The starting design was a 70-residue minibinder in which the modelling found no reliable way of sitting on its target, the heat shock protein Hsp15 from Solirubrobacter. Nothing here was measured: every structure and every effect on binding is a prediction.

The target sequence was: MDTAAVRIDKWLWAARLVKTRALAVDAIRGGRVKVNGAPAKPSKDVKPGDEIEFSQGVIRITARINGTAERRLPASAAVQLYTETEESRTQREQRIEEMRMTRPQGVDRNARPTKRDRRQFDKLRGRDDY

The binder began as: GVDYYLFDDGYADLAIYSEKAANKVIAYLNEKGLPFSIKLEKDSDGEPITSIKVLIKDVMPYIEEIEEIQ

Backbone model:
Amino acid sequence: MDTAAVRIDKWLWAARLVKTRALAVDAIRGGRVKVNGAPAKPSKDVKPGDEIEFSQGVIRITARINGTAERRLPASAAVQLYTETEESRTQREQRIEEMRMTRPQGVDRNARPTKRDRRQFDKLRGRDDY
Amino acid sequence: GVDYYLFDDGYADLAIYSEKAANKVIAYLNEKGLPFSIKLEKDSDGEPITSIKVLIKDVMPYIEEIEEIQ
Repeated sequence: MDTAAVRIDKWLWAARLVKTRALAVDAIRGGRVKVNGAPAKPSKDVKPGDEIEFSQGVIRITARINGTAERRLPASAAVQLYTETEESRTQREQRIEEMRMTRPQGVDRNARPTKRDRRQFDKLRGRDDY
Repeated sequence: GVDYYLFDDGYADLAIYSEKAANKVIAYLNEKGLPFSIKLEKDSDGEPITSIKVLIKDVMPYIEEIEEIQ
């Protein structure tokens, strides 16, 4: 199980690199995932020692797999499934910091949910969770 | 916690399992005057999840505080 190979689409989801397995499949089919330098199919098996490259929007991660899992892990455990390369981490952190700093202070945003919109969301949440 | 995912269409998706944490994030976004939308859905394991869609440029200045909300 954990030493056995796991599908890359499940692994990405288990490691919290994607929100859902369906999004993992979309990323793989869209050519945003490489395993050991080669494009992957969703069913491609991965194991400890494999290298992945993963892109989602403006975030790009290159990492070595440390372990596998069959289910989505809590965040603290999920980050232990891989070691991001120093270059990848530095570039990702710099891009995130740039996104934090590109928004001018004092920008007015008039469009936000009202108290009525919030009440509708609470009702919808309660009913849709049945 | 609050996970976030950044997409090519310029939007972030905040994925929140705790209803209490989701309500706090909503209050936080309202306090900052940031537009967002909410969808109640389930993850691949069937666990209930609150998804909040918000512009990357709007949320990124506050993302560290949002990640710590519980």

Each design was made by substitution in the best binder so far, called the reference, and was compared with it.

The first design, A22Q+M60D+E64Q, was predicted to destabilize the complex. It altered both binder helices, but with no dependable placement before or after, there were no contacts to explain the result.

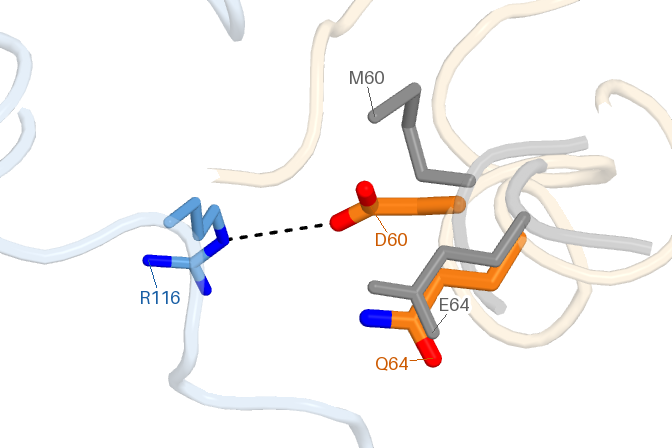
Binder substitutions M60D+E64Q are shown near target R116, with old side chains gray, new ones orange and target residues blue. Throughout, dashed lines are the polar contacts of just the one model drawn; the description keeps to bonds found in a majority of the models.

L6F+I38V+K57E also brought a predicted destabilization. These substitutions resized two hydrophobic strand residues and reversed a charge in the second helix. The binder's position remained uncertain, and the starting design stayed the reference.

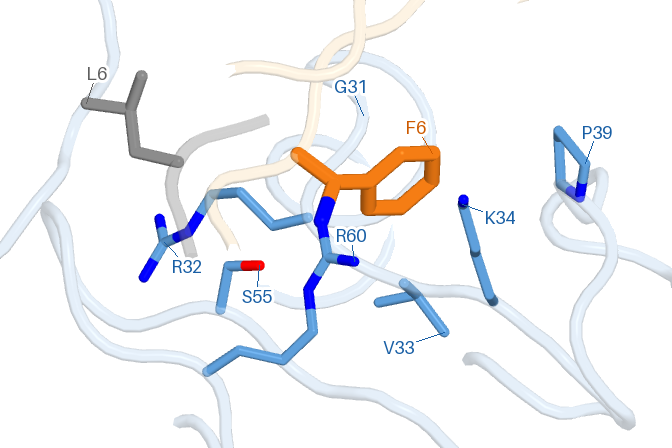
Binder L6F is shown with target residues including R32, V33 and K34.

Y17D was predicted to stabilize the complex greatly, and it became the reference. The binder now took up a well-defined position, with D17, in a loop, forming a salt bridge to target R16. A short carboxylate probably suited this positively charged patch better than a bulky, neutral tyrosine.

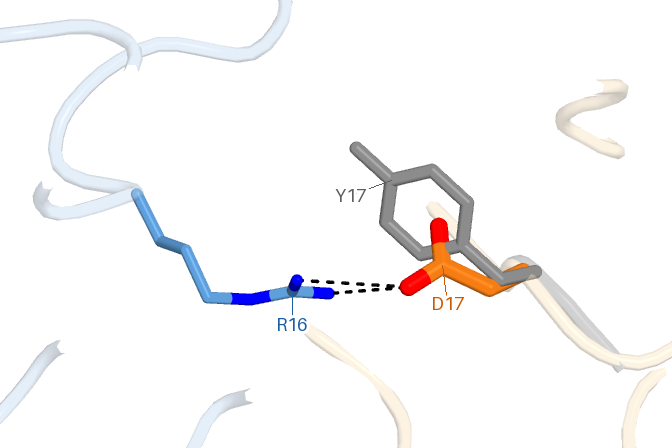
Binder Y17D is shown beside target R16.

With S44A, in another loop, the complex was predicted to be less stable. The serine had rested against target W13 and R21 and hydrogen-bonded to the R21 backbone. Alanine kept the packing but lost the bond, a likely cost of removing the hydroxyl. The binder also shifted, bringing its D13 against target K19 and drawing its Y5 away from target Q56.

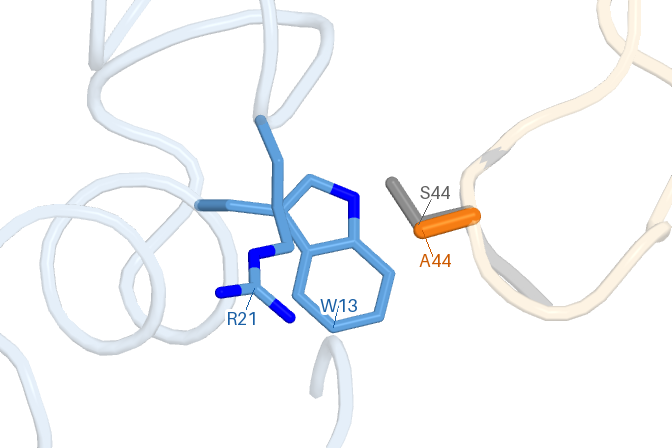
Binder S44A is shown with target W13 and R21.

F7N, in the first strand, was predicted to stabilize the complex and joined Y17D in the reference. Phenylalanine had simply lain against target Q56, whereas asparagine hydrogen-bonded to it, and the binder moved. An amide was plausibly a better partner for glutamine than a nonpolar ring.

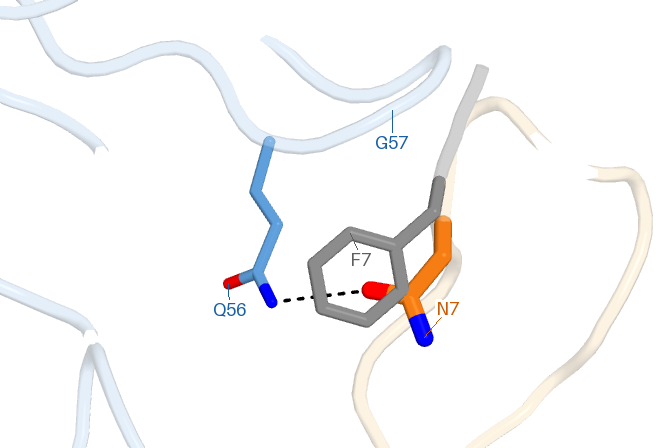
Binder F7N appears alongside target Q56 and G57.

For P61G, the prediction was a large destabilization. This proline in the second helix had only grazed target R100, yet with glycine the binder could no longer be placed reliably. So light a contact hardly explained the loss; the flexibility of glycine may have unsettled the helix.

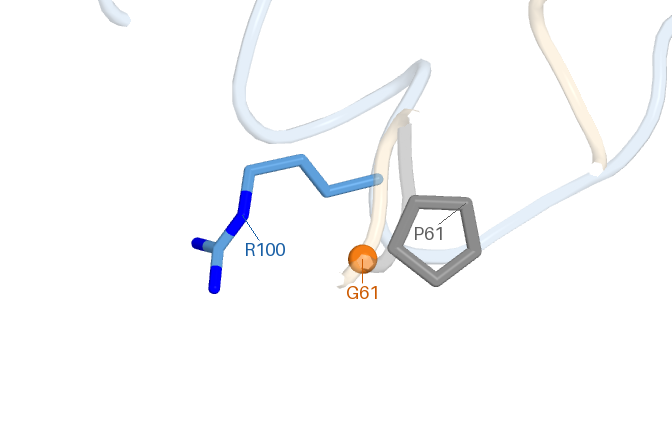
Binder P61G is shown near target R100.

L6S was predicted to destabilize the complex severely. In the first strand, L6 had made a backbone hydrogen bond with target G57 while nestling against target I59 and M99. With serine, the binding position became uncertain. Serine has the same backbone groups, so the missing hydrophobic side chain was the likelier cause.

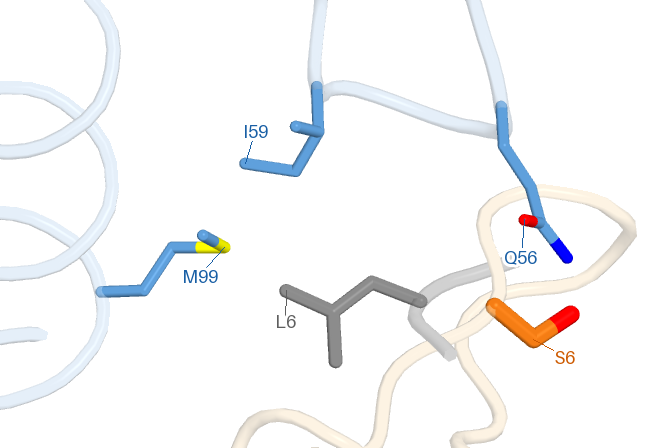
Binder L6S is shown with target Q56, I59 and M99.

D17Y+K57Y+P61W made the predicted complex far less stable. It removed the aspartate that paired with target R16 and put large aromatics where binder K57 and P61 had brushed target P104 and R100, respectively. No clear placement survived. Undoing Y17D may have been enough, although this design could not separate the three effects.

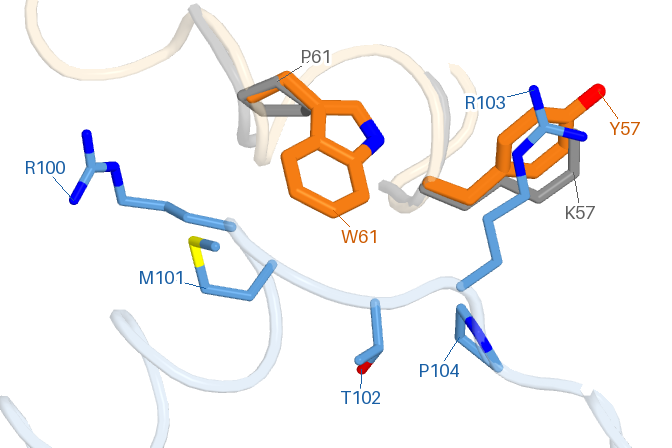
Binder K57Y+P61W is shown along target residues R100 to P104.

A large predicted destabilization followed E41Q+I49A+I63L. On neighboring binder strands, E41 had formed a salt bridge with target K19 and I49 had leaned against the same lysine, while helix residue I63 had met target R100. The new design had no settled position. Losing both charge and packing around K19 was a plausible reason, though no substitution was tested alone.

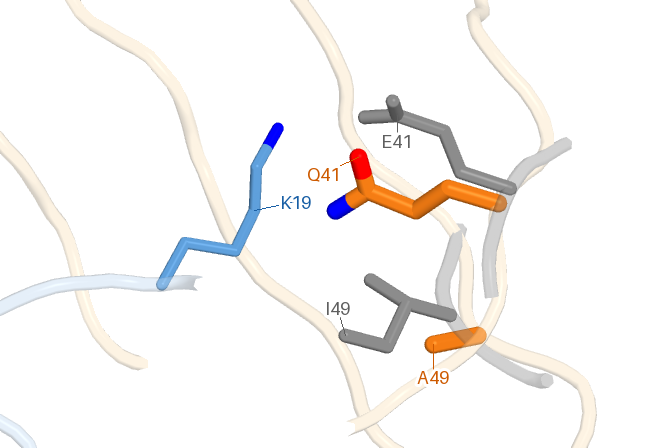
Binder E41Q+I49A is shown around target K19.

L6R was predicted to destabilize the complex greatly. Arginine brought a charge to where leucine had met target I59 and M99, and the binder lost its defined position. Together with L6S, this suggested that the site called for a nonpolar side chain, and that length was no replacement.

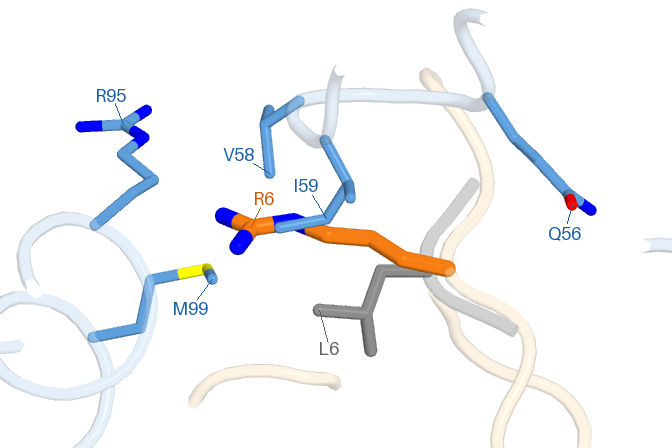
Binder L6R appears among target Q56, V58, I59, R95 and M99.

Y5F, also in the first strand, sharply lowered the predicted stability of the complex. The tyrosine had lain against target L17, V18, K19 and Q56, with hydrogen bonds to target R72 and the backbone of R16 and V18. Phenylalanine lacks only the hydroxyl, yet it gave no reliable placement, suggesting that this group anchored the ring.

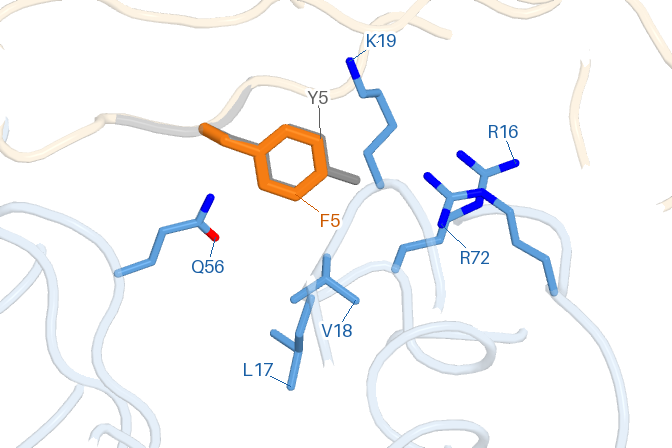
Binder Y5F is shown with target R16 to K19, Q56 and R72.

A22L was predicted to destabilize the complex heavily, leaving the binder's position unresolved. A22, in the first helix, had made no lasting contact with the target, so the interface offered no explanation. Leucine may have crowded the binder's own fold.

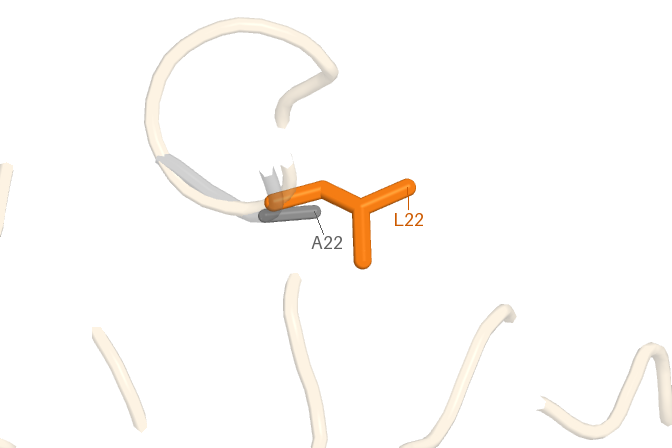
Binder A22L is shown with no target residue close enough to draw.

With D8S, the predicted complex was again far less stable. This loop aspartate had rested against target G57, and serine left no trustworthy placement. No salt bridge had been involved, and the contact alone did not account for so large an effect.

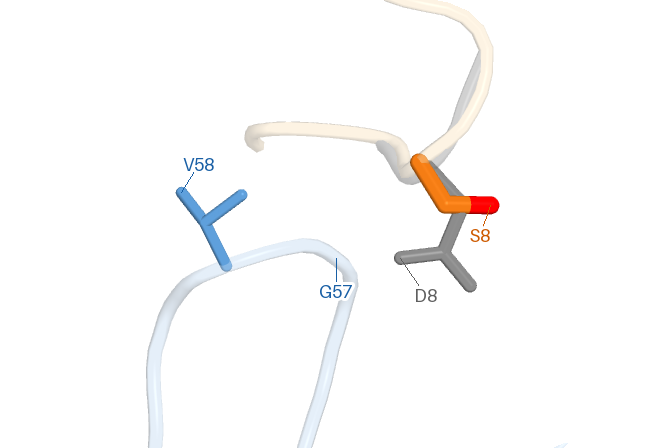
Binder D8S is shown beside target G57 and V58.

F36H+L55M+E64K was predicted to stabilize the complex, and all three substitutions entered the reference. Binder positions 36, in a loop, and 55, in the fourth strand, had no persistent target contact before or after. In the second helix, E64 had formed a salt bridge with target R100, whereas K64 only lay against it. Meanwhile the binder shifted, and its D17 gained a salt bridge to target R72. That gain may have outweighed the loss, but no single substitution could be credited.

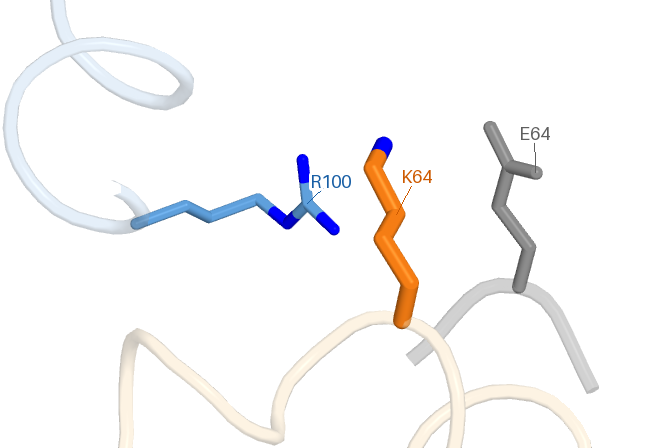
Binder E64K is shown next to target R100.

D45S produced a large predicted destabilization. This loop aspartate had sat against target W13 and paired with target R71, and with serine the binding position was in doubt. A neutral hydroxyl presumably could not replace the carboxylate opposite an arginine.

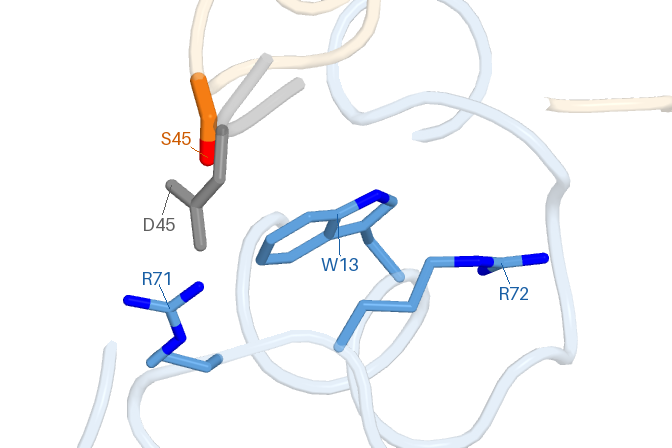
Binder D45S appears with target W13, R71 and R72.

D17Y+E41L+K57Q was predicted to destabilize the complex greatly. Binder D17 had bridged to target R16 and R72, and binder E41 to target K19, while binder K57 had only skimmed target R103. No dependable placement remained, most plausibly because the acids were gone, though their effects were not isolated.

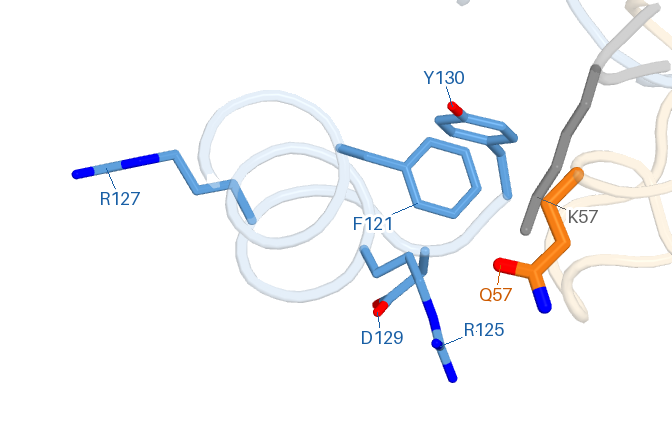
Binder K57Q is shown with target residues including F121, R125 and R127.

For E41Q+P61D+K64N, the prediction was a far less stable complex with no clear arrangement. The design neutralized an acidic partner of target K19 and put short polar side chains where binder P61 and K64 had met target P104 and R100. Either change could have mattered. Every design that replaced E41 fared badly, but each carried other substitutions too.

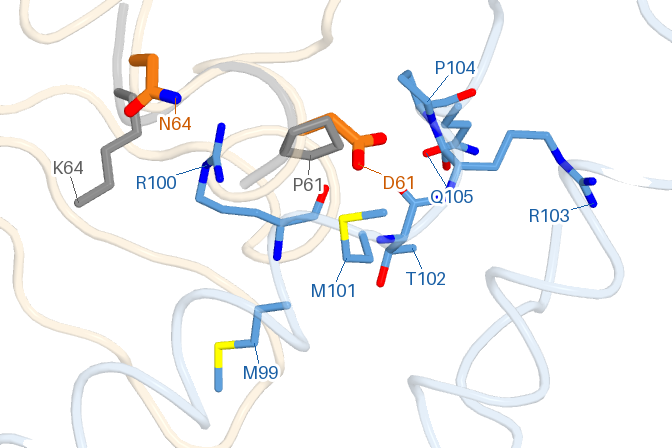
Binder P61D+K64N is shown along target residues M99 to Q105.

The best design overall was therefore F7N+Y17D+F36H+L55M+E64K, predicted to form a far more stable complex than the starting design, with a confidently modelled interface.

Its sequence was: GVDYYLNDDGYADLAIDSEKAANKVIAYLNEKGLPHSIKLEKDSDGEPITSIKVMIKDVMPYIKEIEEIQ

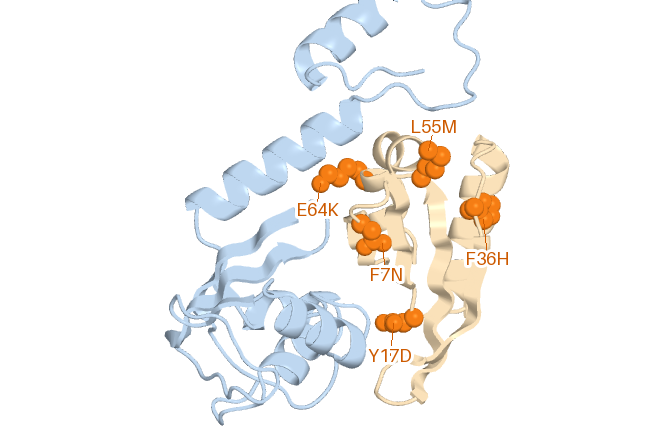
The whole final complex is shown with the target pale blue, the binder pale orange and the substituted side chains as orange spheres.

What the predictions favored, above all, was acidic side chains facing the target's basic residues. Binder D3 and D17 paired with target R16 and R72, binder D13 and E41 with target K19, and binder D45 with target R71. Single substitutions supported D17 and D45 directly.

They also favored well-placed hydrogen bonds, with tyrosine at binder position 5 and serine at 44 reaching the target's backbone. Asparagine was preferred to phenylalanine at 7, although its bond to target Q56 was not among the final contacts. Binder position 6 called for a hydrophobic side chain such as leucine against target I59 and M99, and in the final model its backbone paired with target V58. The binder's M60, P61, I63 and K64 added packing across target M99, R100 and P104.

The predictions argued against removing the tested acids or hydroxyls, and against putting a polar or charged residue at binder position 6. They also favored keeping the binder's D8, A22 and P61, where substitutions were costly even though the contacts gave little warning.